# Point mutants of a minibinder against THEM4

The target is the bacterial acyl-coenzyme A thioesterase THEM4.

Target sequence: MIREIENIFLDFPGYGCFACDPRNQLGLRLKFFADEEKGDVFTKFKPEEHLQGFPGILHGGIQCALIDEVAFWTMFDQFKKIALTTKLDMEFLRPVDASSELTIRGKVTEAKGRKVRVEVSILNNKNKVCTKSTVDYTITKKEMTYKIMGKERFTEKFQKYLED

Starting binder sequence: NALADRVFERQRQKVLSGEVKVESEADFYALLREATREYFNNVLRGGGSISQKDIDMIRADFKAQLAEFVRQQ

Predicted complex (target, then binder):
């Protein structure tokens, strides 16, 4: 069974994420899905030519953005807590075509305390792994989250995503 | 595993009381997701570690127990 993950940030004050805000016309406008049977999270993305690095090849920086965002929603779907990326490690295995649909998949592989590790892969339209990544998150404590994002943005409906 | 037993029992009681209804495959996976989240949040707050093996094992265990419970309803 495939579930679309709700973007709870649509009403978050000041939200305009490059990767996942559907209203950001300059962004990737990603939607995320959970495979309830496998227990992983994925998105589908068809690049456009303006995202190329070398002619016809998807820019490695765009791949990084895709990975970071899938990793966040993978961690968030599991724990429902605000967290910051603390490390992202990428291995580029195959060039990624800038005009073919990609699948980006993430799975939580380790957690301890407030630290969470997510493994992410980018697959081409032939289901070959083109890029592998490990992404580390720290679930920030409430006081630190307020310092970074602004306490005033955390209205009542967003309080449940804060870690005391 | 005492924590797992407590989490499973809490989810079971939500269904028995009518607070949560399990009428579809989507409802079943929502229940599994809540059980798994509650368990792992408690492990982390208790100072424990979670490996991929732990995630796979706990998820499979809850899935089996919830499936049997729902089948009996």

Every structure and outcome described here is a computed prediction, and none comes from an assay.

## D56H

Binder D56, in helix 3, forms a salt bridge with target K107. With histidine in its place, predicted affinity is about the same as for the starting design. H56 finds no lasting partner, which suggests that the bridge contributes little, as is common for ion pairs that compete with water. The starting design remains the incumbent, the best design so far.

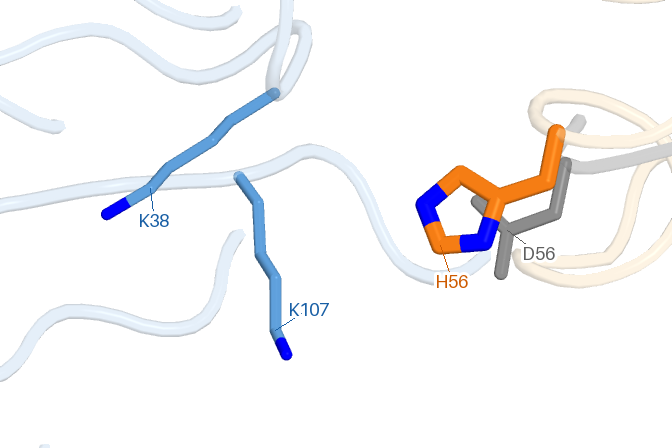
D56H near target K38 and K107, with the old side chain in gray, the new one in orange and target residues in blue. Only one of the repeated predictions is pictured each time, with dashes for its possible hydrogen bonds; the text goes by what most predictions agree on, which may be fewer bonds.

## I50L

Binder I50 sits in the loop between helices 2 and 3, resting against target A111 and sharing a main-chain hydrogen bond with it. The leucine mutant is a better predicted binder and becomes the incumbent. L50 keeps both interactions, while binder F40 now meets target Q78. Moving the side-chain branch away from the backbone may let the loop and helix 2 settle more comfortably, though the contacts at position 50 do not themselves explain the gain.

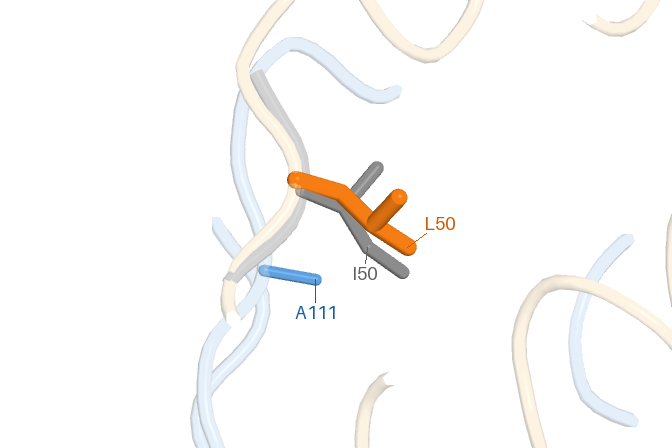
I50L beside target A111.

## R33P

In helix 2, binder R33 makes a salt bridge with target E36 and lies against target R3, despite their like charges. The predicted effect of proline is strongly negative, and the incumbent stands. The mutant cannot be placed reliably on the target, so its contacts cannot be read. Besides removing the bridge, proline lacks the amide hydrogen a helix needs, and it probably distorts this one.

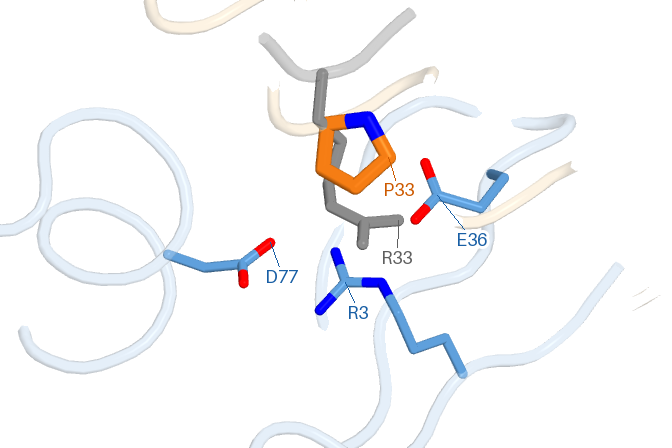
R33P with target R3, E36 and D77.

## R59P

Binder R59 reaches from helix 3 to hydrogen-bond with the backbone of target E36 and E37. Proline here leaves predicted affinity essentially unchanged and is not carried forward. P59 has no persistent contact with the target, while binder I55 picks up target E110. That contact may compensate, or this stretch of helix 3 may simply matter less than the helix around position 33.

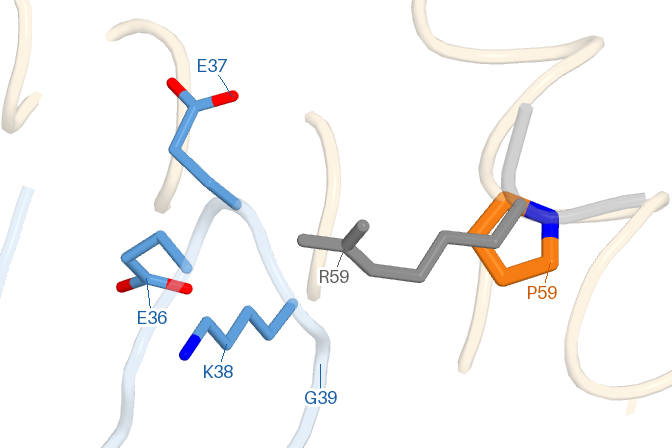
R59P with target E36, E37, K38 and G39.

## Y29L

The ring of binder Y29, in helix 2, lies against target M1 and E36, and the residue hydrogen-bonds to target E37. The leucine mutant is predicted to bind more weakly, so tyrosine stays.

L29 still touches M1 and E36, but target E37 loses its bond to this position, its backbone bond to binder R59 and its salt bridge with binder K63. New contacts elsewhere, from binder R37 and N41 to target F79 and from binder G48 to target G113, do not make up the difference. The ring may help set how the binder sits.

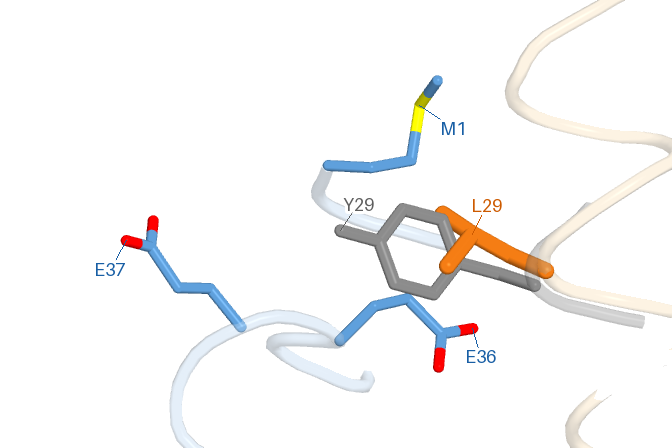
Y29L alongside target M1, E36 and E37.

## D56E

This mutation lengthens binder D56, the salt-bridge partner of target K107, by a methylene while keeping its charge. The predicted effect is neutral, and the incumbent is retained. E56 only grazes K107, while binder R37 gains contact with target F79 and binder L44 with target G113. As with histidine, the bridge looks dispensable.

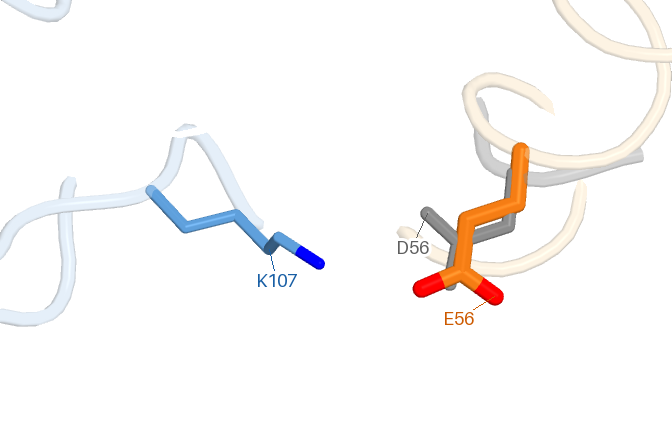
D56E and target K107.

## L44S

Binder L44, near the end of helix 2, nestles against target F79, A111 and K112. Predicted affinity is lower with serine, and the mutation is dropped. S44 touches target G113 and hydrogen-bonds to its backbone but gives up the leucine's contacts. The polar bond seems a poor trade for nonpolar packing against the phenylalanine and alanine.

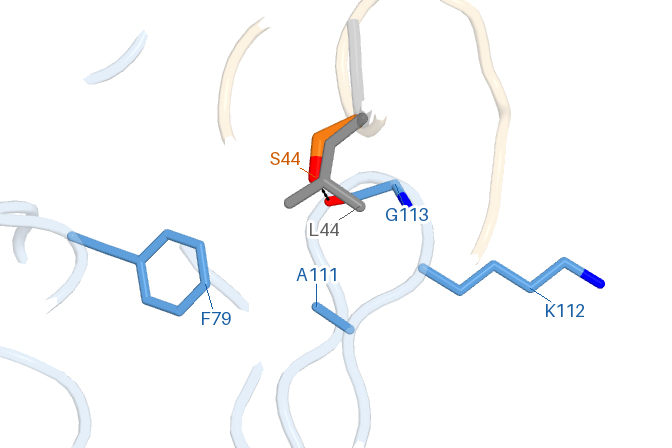
L44S among target F79, A111, K112 and G113.

## L44K

Lysine now replaces the same binder leucine, putting a long, charged side chain at the spot that touches target F79, A111 and K112. This mutant is a poorer predicted binder, so L44 remains. K44 reaches target F79, A111 and G113 and hydrogen-bonds to the G113 backbone, but binder R45 loses its salt bridge with target E163. Reach alone is evidently not enough: a flexible, charged chain probably suits this patch less well than a compact hydrophobic one.

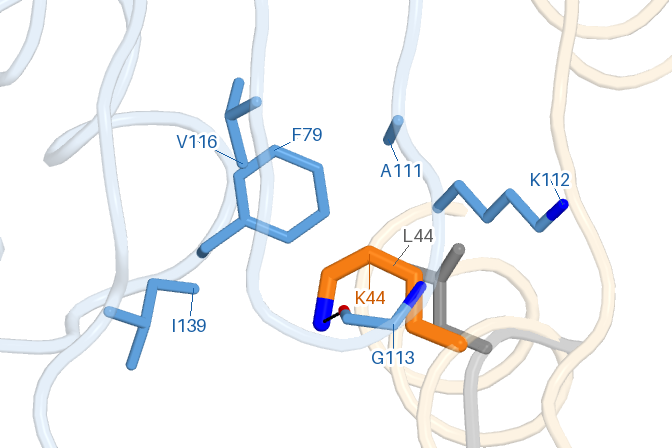
L44K with target F79, A111, K112, G113, V116 and I139.

## F40D

In the incumbent, binder F40 of helix 2 leans on target Q78. With aspartate there, the design is predicted to bind far more weakly and is set aside. D40 does hydrogen-bond to Q78, but binder R37 loses its bond to the Q78 backbone, and binder R59 its bond to the backbone of target E37. The ring's bulk likely supports the surrounding interface, whereas a small carboxylate fills less space and is costly to strip of water.

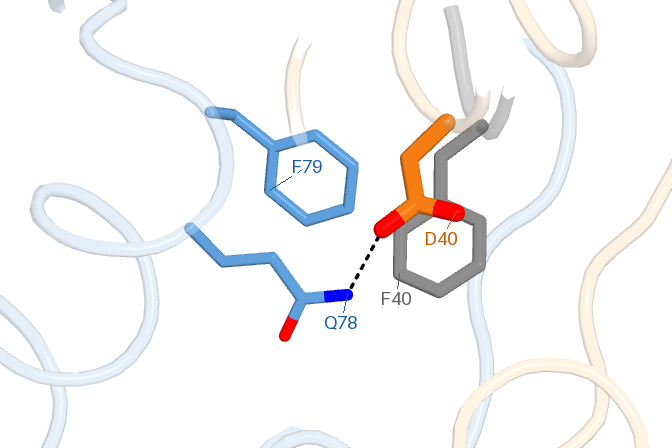
F40D next to target Q78 and F79.

## N41L

Binder N41, the next residue along helix 2, only brushes target F79. Changing it to leucine gives higher predicted affinity, making I50L+N41L the incumbent. L41 lies against target F79 and K81, while binder R37 gains contact with F79 and binder L44 with target G113. Leucine plausibly extends the nonpolar cover over the aromatic ring and the lysine's aliphatic stem. It also favors a helix more than asparagine does.

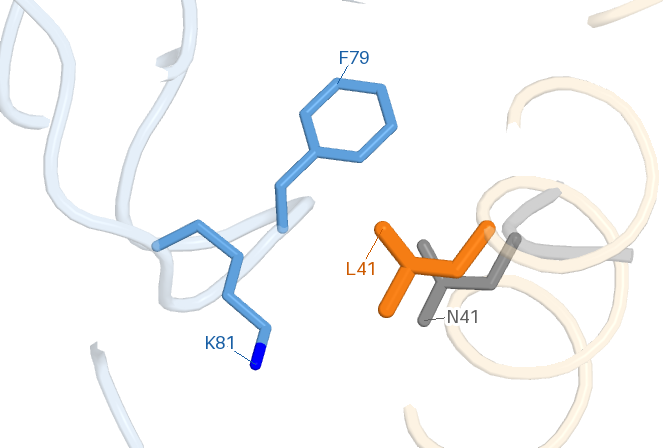
N41L with target F79 and K81.

## Y29F

Phenylalanine removes just the hydroxyl from binder Y29, which touches target M1 and E36 and hydrogen-bonds to target E37. The mutant is predicted to bind about as tightly as the new incumbent, and it is not adopted. F29 keeps the M1 and E36 contacts without the hydrogen bond. Set beside Y29L, this points to the aromatic ring as the useful part of tyrosine.

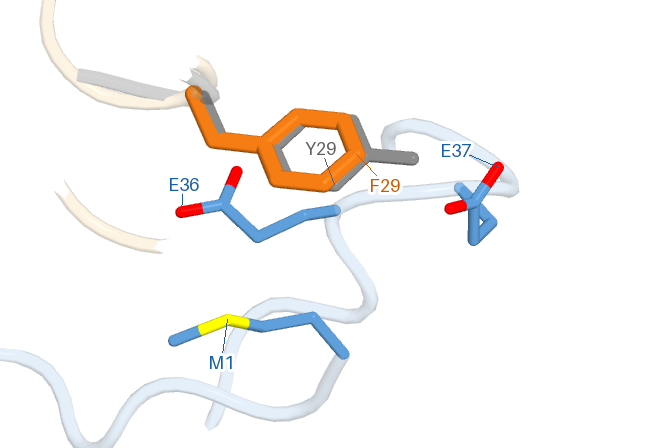
Y29F near target M1, E36 and E37.

## Y29N

Here a short, polar asparagine takes the place of binder Y29 against target M1, E36 and E37. The predicted effect is negative, and tyrosine is again kept. N29 contacts only E36. All the substitutions at this position fit a need for a broad, flat side chain, which neither leucine nor asparagine supplies.

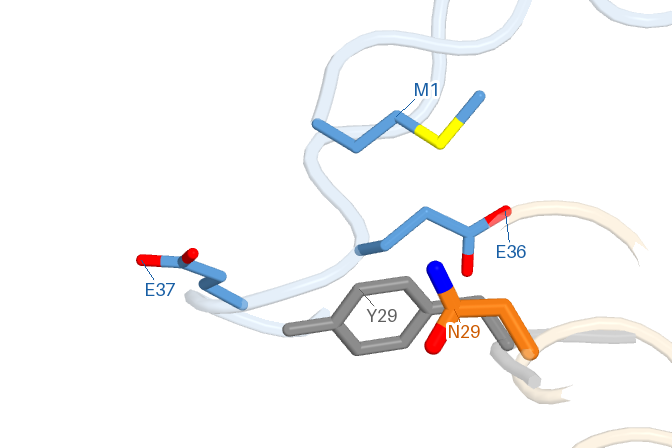
Y29N with target M1, E36 and E37.

## A2P

Binder A2 lies at the start of helix 1 and has no regular contact with the target. Predicted affinity holds level with proline, leaving the incumbent in place. P2 does not engage the target either. Proline is usually easy to accommodate in a helix's first turn, where its missing amide hydrogen is not needed.

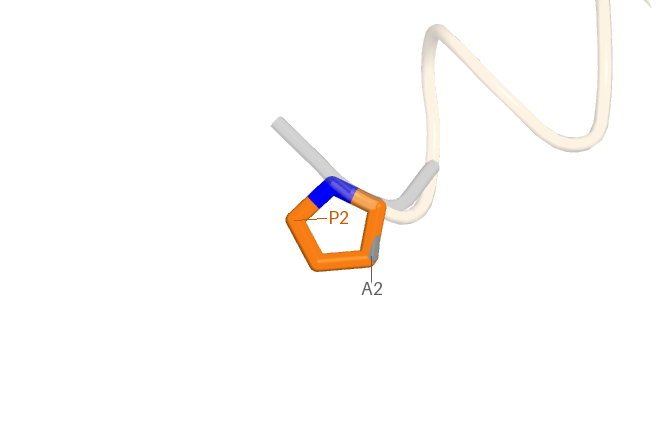
A2P, with no target residue near enough to be drawn.

## S51T

Binder S51, in the loop leading into helix 3, makes only glancing contact with target T109. The threonine mutant is neither a better nor a poorer predicted binder, so serine stays. T51 touches T109 just as lightly, and its added methyl group apparently finds nothing useful to cover.

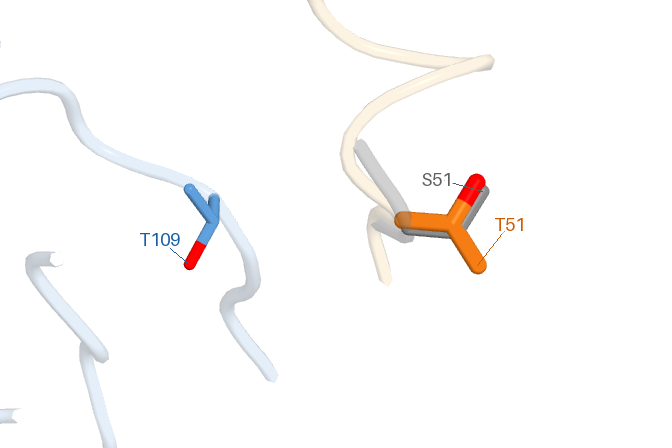
S51T beside target T109.

## L44D

Binder L44 now contacts target G113 as well as F79, A111 and K112. Replacing it with aspartate makes predicted affinity much lower, and the incumbent is unchanged.

D44 loses any stable hold on the target, and the salt bridge from binder R45 to target E163 disappears. Binder T36, F40 and S49 gain contacts with target Q78, F79 and E110 respectively, suggesting a shifted fit. Aspartate probably combines the drawbacks of serine and lysine, being both too short to fill the site and charged.

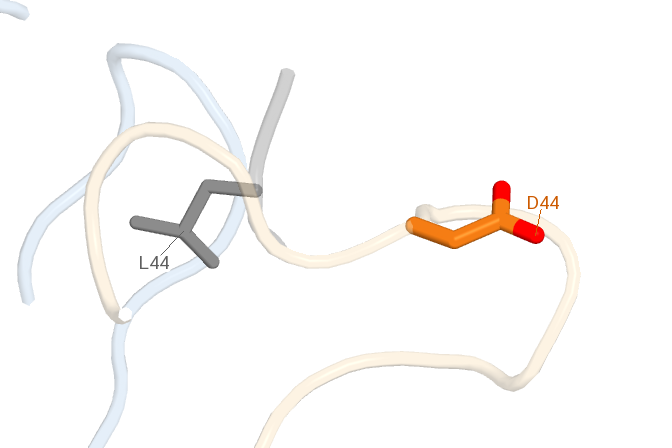
L44D, with the old binder laid onto the new pose and no target residue close enough to be drawn.

## G48P

Binder G48, in the loop after helix 2, skims target K112 and G113. The proline mutant is a far poorer predicted binder and is not kept. P48 makes only faint contact with target A111, a change too small to explain the result. A likely cause is backbone geometry: glycine allows turns that proline cannot make, and this loop positions binder L50 for main-chain pairing with the target.

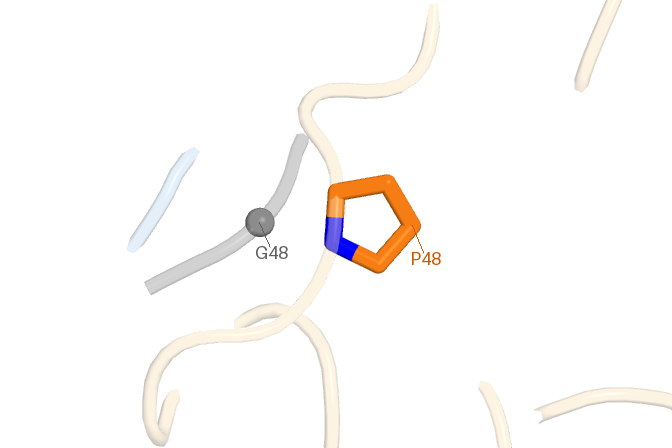
G48P, with no target residue within drawing distance.

## I50L+N41L

The best design overall is I50L+N41L. It is predicted to bind far more tightly than the starting design, and its interface is modelled with confidence.

Final binder sequence: NALADRVFERQRQKVLSGEVKVESEADFYALLREATREYFLNVLRGGGSLSQKDIDMIRADFKAQLAEFVRQQ

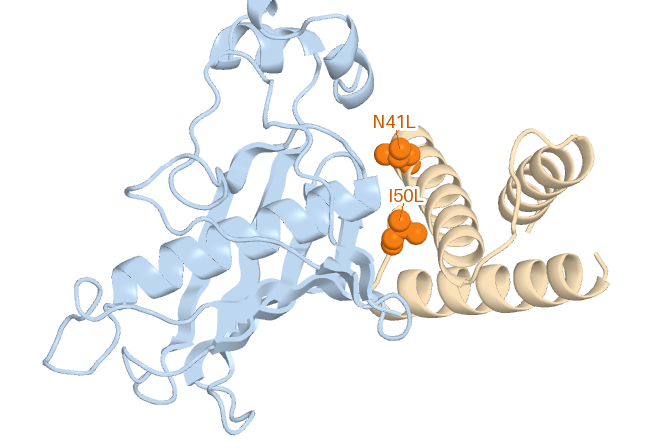
The whole I50L+N41L complex, with the target in pale blue, the binder in pale orange and the mutated side chains as orange spheres.

## What this target wants from a binder

The predictions favor a hydrophobic face on binder helix 2 directed at target F79 and its surroundings: phenylalanine at 40 against target Q78, leucine at 41 against F79 and K81, and leucine at 44 between F79 and the A111 to G113 segment. Earlier in that helix, they favor an aromatic residue at 29, either tyrosine or phenylalanine, over target M1 and E36.

Binder L50 and Q52 pair through their backbones with target A111 and T109 along a strand edge. Leucine is preferred to isoleucine at 50, and glycine at 48 probably lets the loop turn into place. Binder R37 bonds to the backbone of target D77 and Q78, though no mutant tests its importance. The polar contacts of binder D56 and R59 appear individually expendable, and positions 2 and 51 tolerate the changes tried.

The predictions disfavor polar or charged side chains on the hydrophobic face, above all aspartate at binder 40 or 44, even when a substitution adds a hydrogen bond. They also disfavor losing the ring at 29, and placing proline at 33 or 48, where the backbone likely holds the main contacts in position.